# Substitutions in a nanobody against a DUF6922 protein

The starting design is a 121-residue nanobody whose position on its target remains uncertain in modeling. That target is a DUF6922 domain-containing protein from Bacteroidota, possibly just one domain of it. Every complex described here is a model, and every binding outcome is a prediction drawn from those models.

Target sequence: MNTPKPHITDLSSHIFWDTDINSLDFESDAKLITHRVLEYGVLSDWQLIKKFYGLPKIKEIAVSLRTLDDVTLAFLCTIFHLQKTDFRCYRLRQSTGNSWTY

Starting nanobody: QVQLQESGGGLVQAGGSLRLSCAASGTGFSIYLMGWYRQAPGKEREFVAAIWEDGFAFYADSVKGRFTISRDNAKNTVYLQMNSLKPEDTAVYYCAVSVLSTRTGERYRYWGQGTQVTVSS

A model of the two together, with the target as the first chain:
Amino acid sequence: MNTPKPHITDLSSHIFWDTDINSLDFESDAKLITHRVLEYGVLSDWQLIKKFYGLPKIKEIAVSLRTLDDVTLAFLCTIFHLQKTDFRCYRLRQSTGNSWTY
Amino acid sequence: QVQLQESGGGLVQAGGSLRLSCAASGTGFSIYLMGWYRQAPGKEREFVAAIWEDGFAFYADSVKGRFTISRDNAKNTVYLQMNSLKPEDTAVYYCAVSVLSTRTGERYRYWGQGTQVTVSS
Repeated sequence: MNTPKPHITDLSSHIFWDTDINSLDFESDAKLITHRVLEYGVLSDWQLIKKFYGLPKIKEIAVSLRTLDDVTLAFLCTIFHLQKTDFRCYRLRQSTGNSWTY
Repeated sequence: QVQLQESGGGLVQAGGSLRLSCAASGTGFSIYLMGWYRQAPGKEREFVAAIWEDGFAFYADSVKGRFTISRDNAKNTVYLQMNSLKPEDTAVYYCAVSVLSTRTGERYRYWGQGTQVTVSS
């Protein structure tokens, strides 16, 4: 069955501190919305995007993000059965860390 | 701001158990995620376990099945039950909490001072 399109105001308003929330679209802004929910959202925000986007789409987005904090990364590794090295943000971090040693 | 007090660390033989506790105090925040990290000498700090406000828990692969995280929301306290301990679990364990300001909605993360866990072979 179709998953109803949520209204953007169903998400915590504080995760969009720098954007007019009424200008966002759940479908075309999926990457921005997912990143903000993963980094700044609470559990209800996560459950909303999980229900609307589905885990496969969230996985595709999440592995492509340039930054994720350690707790978010651990959570995603757990739910997707992935390694940290599957994430762009971790590979970018490791590359920078290796540079620091030399 | 939030203050964290860890307890429950110590010396234990391999195969033994310990229970860590971390009490969070402060006002003006909702604590949506509580968890534990650890740092062994010469290694980077690593994730151990975390639990959402609704009780959904998740674990690092290295501790899954041996450690159990739980929380008491009325006391703002998180617990880590560590069973079947191995020498590789030897580390300083840090409590961490993620909070949402009830006034501004801003998100913060706070860290405890750490408690030593030593597992002898």

Residues are numbered sequentially along each chain, without an antibody numbering scheme. Each variant is made from, and compared with, the best design so far.

## F58I

F58I, in the binder's CDR2, is predicted to diminish binding. It trades an aromatic ring for a smaller, branched side chain, but neither design docks reliably, so contacts cannot explain the result.

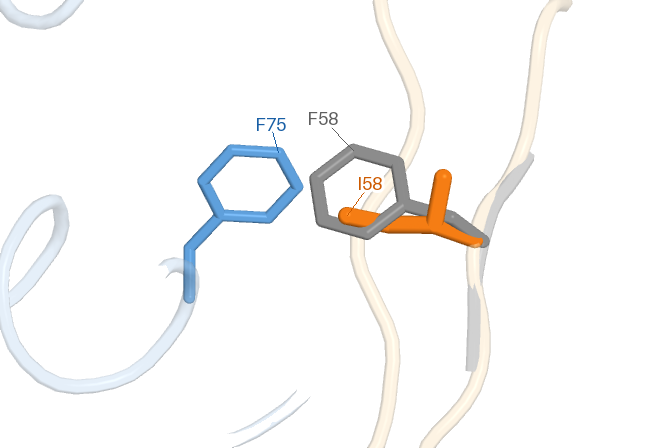
F58I near target F75, with the old binder laid onto the new pose, the old side chain gray, the new one orange and target residues blue. These views use one predicted model apiece and draw its polar contacts as dashes; the discussion ignores those that don't recur across predictions.

## W52S

Predicted affinity is lower with W52S, also in CDR2. Serine offers far less nonpolar surface than tryptophan, though the placement is too uncertain to identify a lost contact.

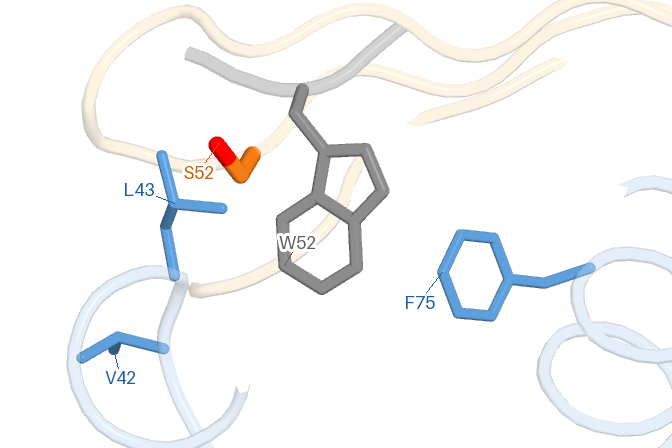
W52S with target V42, L43 and F75.

## Y59Q

With Y59Q, computed binding goes down. A flexible amide replaces a CDR2 ring, and the still unsettled complex offers no explanation.

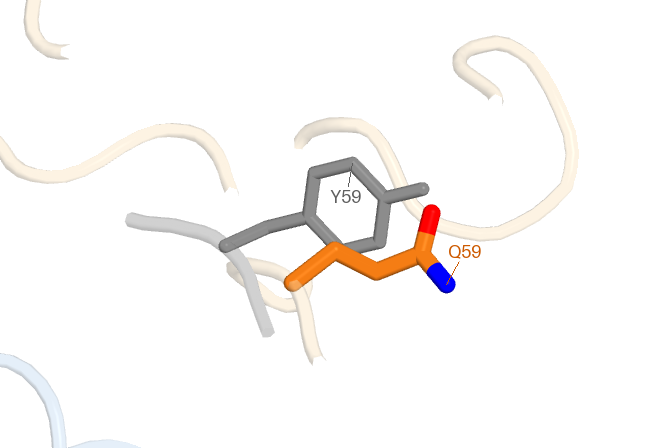
Y59Q, with no target residue near enough to draw.

## F56P

F56P reduces predicted binding. Proline removes an aromatic side chain and constrains the CDR2 backbone. Either could matter, but the docking remains unreliable.

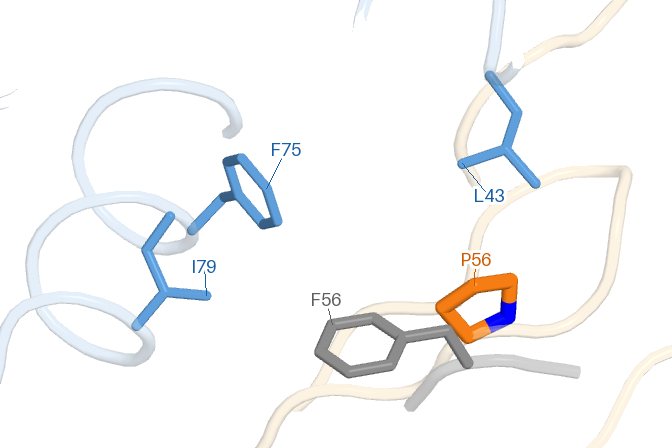
F56P with target L43, F75 and I79.

## L100P/R107K

The CDR3 pair L100P/R107K is predicted to boost binding greatly, and both substitutions are carried forward. The nanobody now takes a definite position. Its P100 rests against target V42, while K107 lies along target E39 and Y40, hydrogen-bonds to the E39 backbone and forms salt bridges with E39 and D69.

Proline may steady the loop while lysine fits an acidic patch, but their contributions cannot be separated.

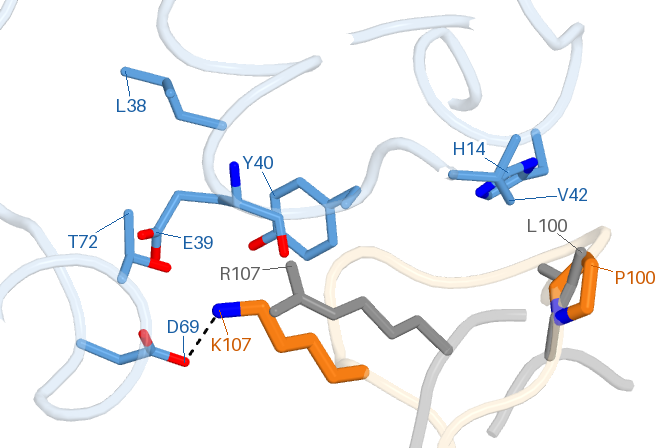
L100P/R107K with target residues including E39, Y40, V42 and D69.

## D54L

Predicted affinity falls sharply with D54L in CDR2. Binder D54 lies against target L43, so leucine might seem a natural partner, yet the complex loses its defined arrangement. Aspartate may support the loop's turn or suit a partly exposed position.

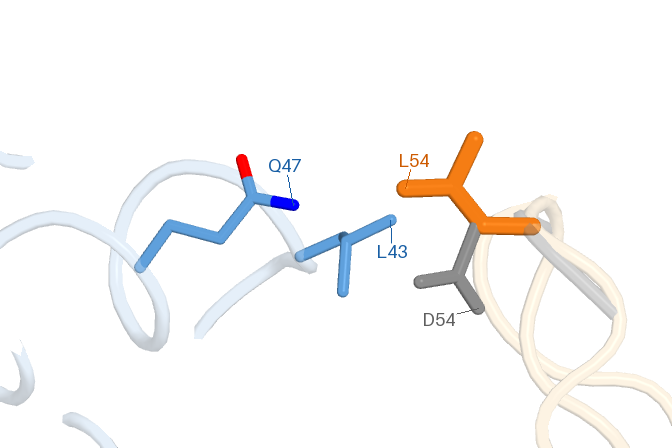
D54L laid onto the earlier design's pose, with target L43 and Q47.

## P100L/K107L

P100L/K107L lowers computed binding by a wide margin. Binder L100 keeps the contact with target V42 and adds H14. L107 still touches target Y40, but lacks lysine's hydrogen bond and both salt bridges. Losing those polar links is a plausible cost, although removing the proline may also contribute.

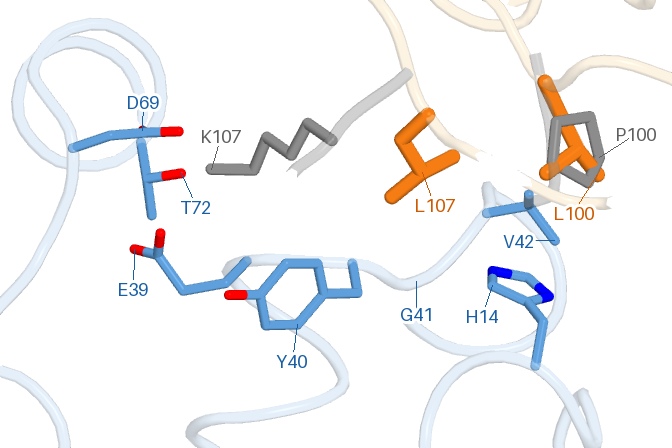
P100L/K107L with target residues including H14, E39, Y40, V42 and D69.

## D54N/P100L

Predicted binding is greatly reduced by D54N/P100L. Binder N54 still meets target L43, and L100 reaches H14 as well as V42. Elsewhere, binder F56 loses target T78, and K107 loses its salt bridge to E39. Both variants that restore L100 fare badly, which hints that proline matters, but each carries a second substitution.

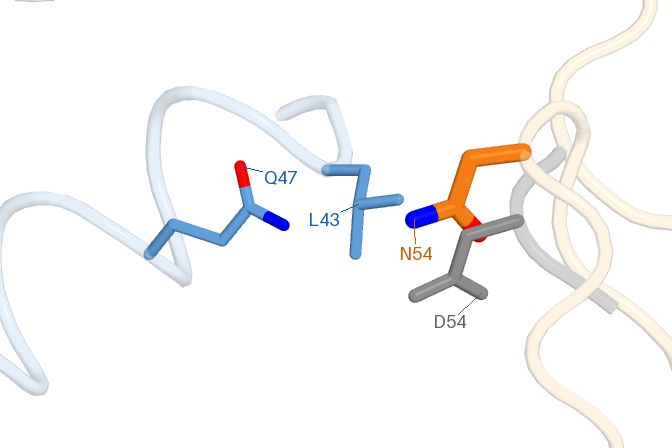
D54N from the D54N/P100L variant, with target L43 and Q47.

## F58W

F58W increases predicted affinity and joins the best design so far. Binder F58 sits against target V71, A74, F75 and T78, along one helix. Tryptophan keeps all four contacts and adds a hydrogen bond to the V71 backbone, something a phenyl ring cannot supply. That likely explains some of the gain.

Binder K107 also gains contact with target V71 while giving up its packing and salt bridge with E39, and W52 leaves target F75. The E39 salt bridge thus appears dispensable.

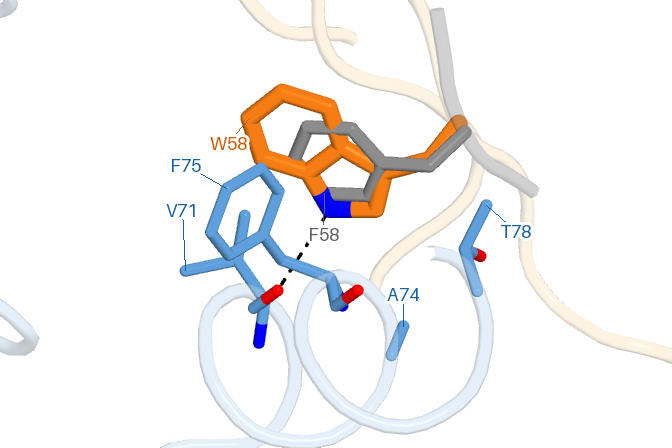
F58W with target V71, A74, F75 and T78.

## D54E/Y108E

Computed binding goes down with D54E/Y108E. Binder E54 retains the contact with target L43, but in CDR3, E108 has no lasting partner where tyrosine grazed target V71. Binder K107 shifts toward target E39 and Y40, regaining the E39 salt bridge while losing V71 and a hydrogen bond to T72. A charge may suit the V71 surface poorly, though the longer side chain at 54 could share the blame.

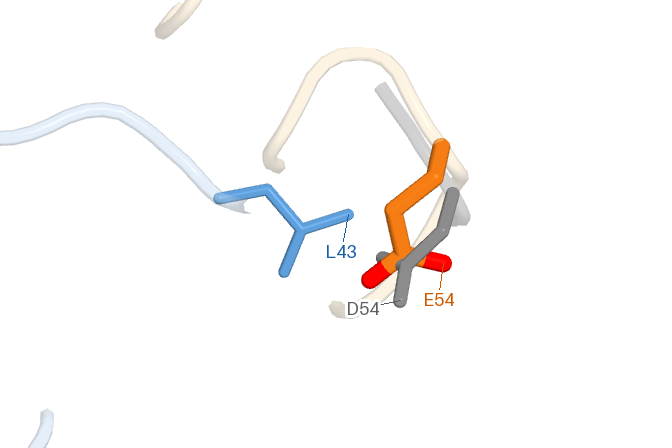
D54E from the D54E/Y108E variant, with target L43.

## Y32S/V99T

Predicted binding is improved by Y32S/V99T, and both substitutions are kept. In CDR1, S32 preserves tyrosine's contact with target V42 and adds a hydrogen bond to the L43 backbone. In CDR3, T99 brushes target H14, whereas valine had no consistent contact. A small polar residue at 32 may allow a closer approach to the target backbone, but neither substitution is tested alone.

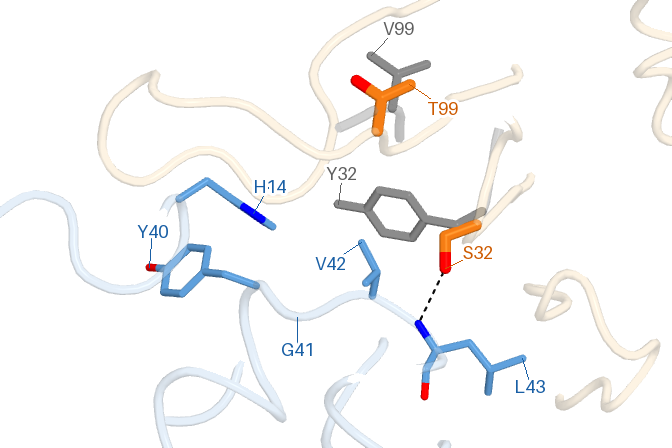
Y32S/V99T with target residues including H14, V42 and L43.

## Y108W

Y108W gives higher predicted affinity and is carried forward. Tyrosine only skims target V71, while the broader tryptophan settles against it, probably burying more nonpolar surface. Binder P100 also gains contact with target H14, and K107 with Y40, while binder E53 loses target L43.

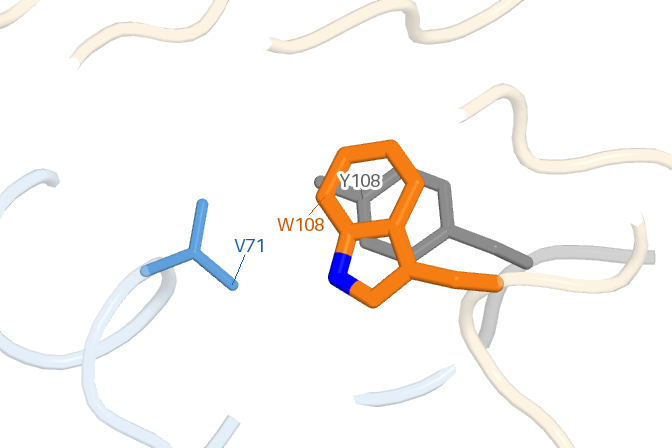
Y108W with target V71.

## W52D

W52D is predicted to diminish binding severely. Binder W52 covers target V42 and L43, and with aspartate the nanobody no longer docks in a dependable way. A short, charged side chain is probably a poor cover for this hydrophobic patch, consistent with the earlier decline for serine.

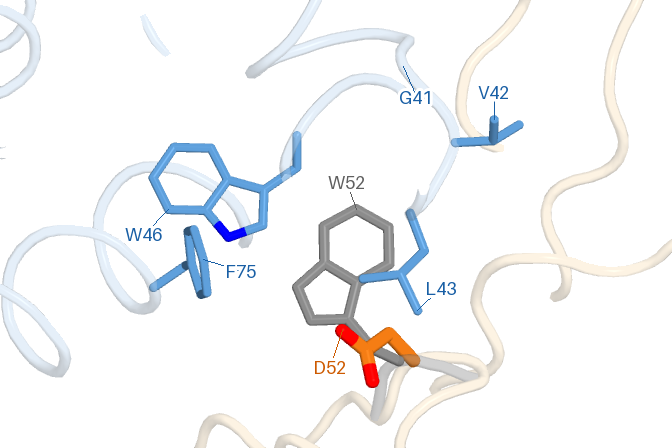
W52D laid onto the earlier design's pose, with target residues including V42, L43 and W46.

## G105A

Predicted binding is essentially unchanged by G105A in CDR3, so glycine stays. Alanine turns glancing contacts with target W17 and Y40 into a firmer one with W17. Binder K107 gains a hydrogen bond to the target L38 backbone but loses its packing against Y40, so the changes may offset each other.

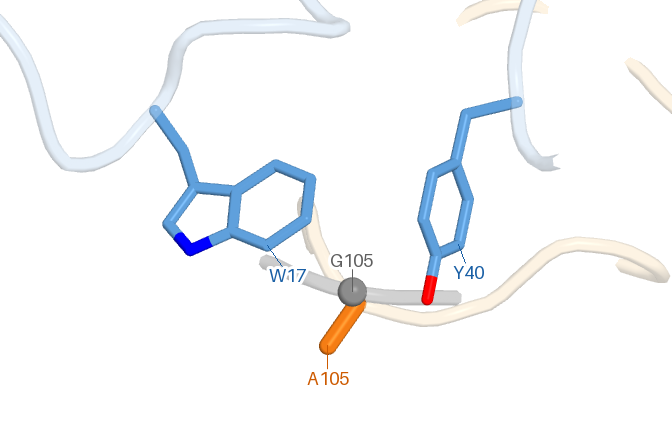
G105A with target W17 and Y40.

## G105R

G105R also leaves predicted affinity about level and is not kept. Arginine leans on target W17, its backbone hydrogen-bonds to Y40, and binder K107 makes the same trade as with alanine. This position seems to tolerate very different side chains without rewarding the added contacts.

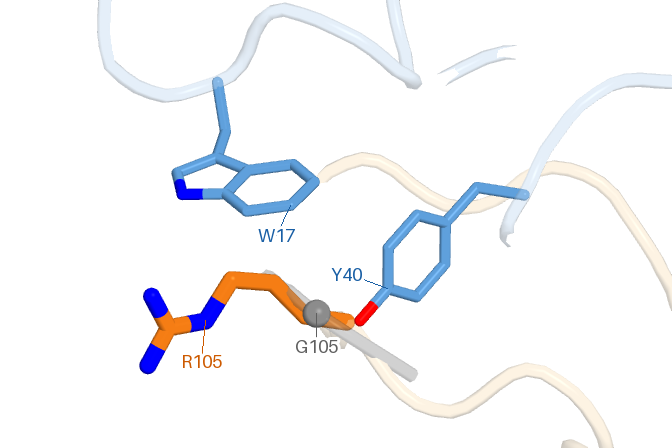
G105R with target W17 and Y40.

## A50S/P100W

Computed binding drops steeply with A50S/P100W, and the nanobody shifts on the target. In CDR2, position 50 swaps a faint contact with target V71 for one with H81. Binder W100 keeps target V42, leaves H14 and reaches W46 and F75, while W52 moves from V42 to W46. The bulky new ring may displace W52, though an effect of the serine cannot be excluded.

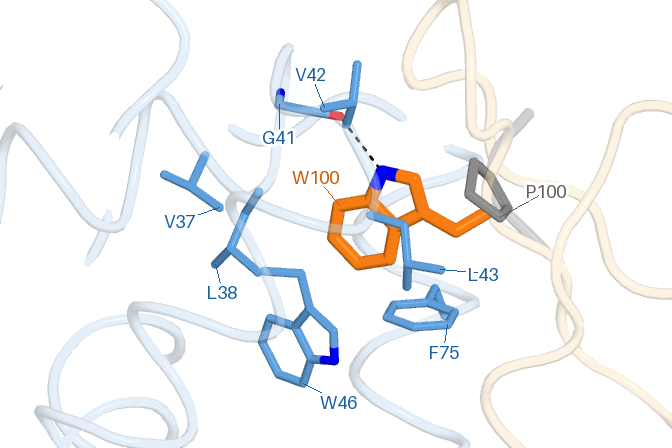
P100W from the A50S/P100W variant, with the old binder laid onto the new pose and target residues including V42, W46 and F75.

## Y59M

Y59M makes no appreciable difference to predicted binding, and tyrosine is retained. Both side chains only graze target A74, suggesting a peripheral position. That does not explain the earlier loss with glutamine, which came in a design without a settled placement.

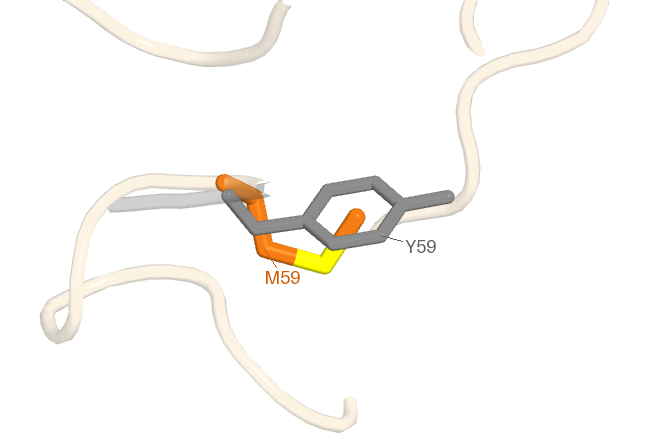
Y59M, with no target residue near enough to draw.

## F56M

With F56M, predicted affinity holds roughly steady, and phenylalanine stays. Binder F56 spans target F75, T78 and I79, while methionine keeps only F75. A flexible hydrophobic side chain reaching F75 may be enough, although the earlier proline was unfavorable.

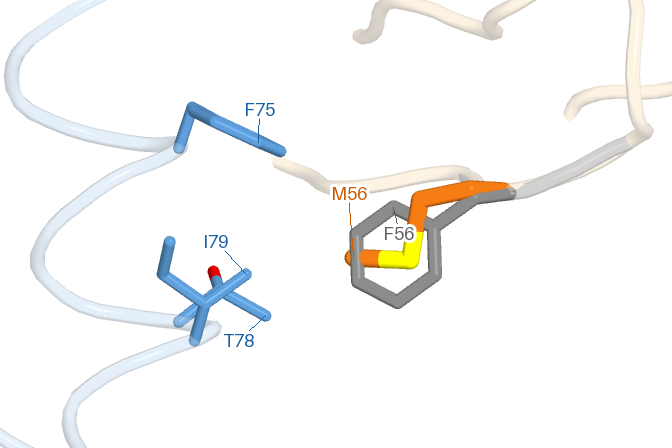
F56M with target F75, T78 and I79.

## What the predictions favor

The best design overall carries Y32S/F58W/V99T/L100P/R107K/Y108W. Its predicted binding is far better than that of the start, and its interface is modeled with confidence.

Final nanobody: QVQLQESGGGLVQAGGSLRLSCAASGTGFSISLMGWYRQAPGKEREFVAAIWEDGFAWYADSVKGRFTISRDNAKNTVYLQMNSLKPEDTAVYYCAVSTPSTRTGEKWRYWGQGTQVTVSS

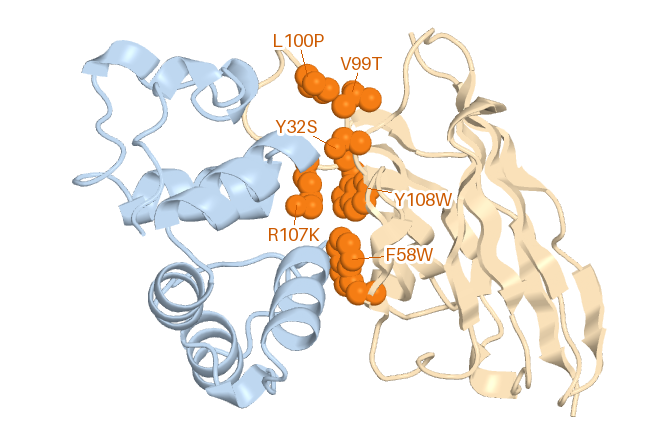
The final complex, with the target pale blue, the binder pale orange and side chains that differ from the start as orange spheres.

The predictions favor covering two hydrophobic areas of the target. On the helix from V71 to I79, tryptophans at binder 58 and 108 each improve predicted binding, with W58 also hydrogen-bonding to the backbone. Framework F47 adds contacts here, and binder 56 accepts phenylalanine or methionine. Around target V42 and L43, the favored arrangement is a large aromatic at binder 52, a compact proline at 100 and a small hydrogen-bonding serine at 32, the last two supported only by paired substitutions.

Between these areas, the models favor lysine at binder 107, which forms a salt bridge with target D69 and hydrogen bonds to T72 and the E39 backbone. Binder 54 is best left as aspartate. Framework Y37 and R45 touch target Y102, and binder E44 hydrogen-bonds to target S99, but these positions are untested.

The predictions argue against small polar residues at binder 52, leucine at 54, proline at 56 and isoleucine at 58. Bulk at 100, leucine at 107 and glutamate at 108 also look risky, though each is seen only alongside another substitution. Extra contacts from position 105 bring no predicted gain.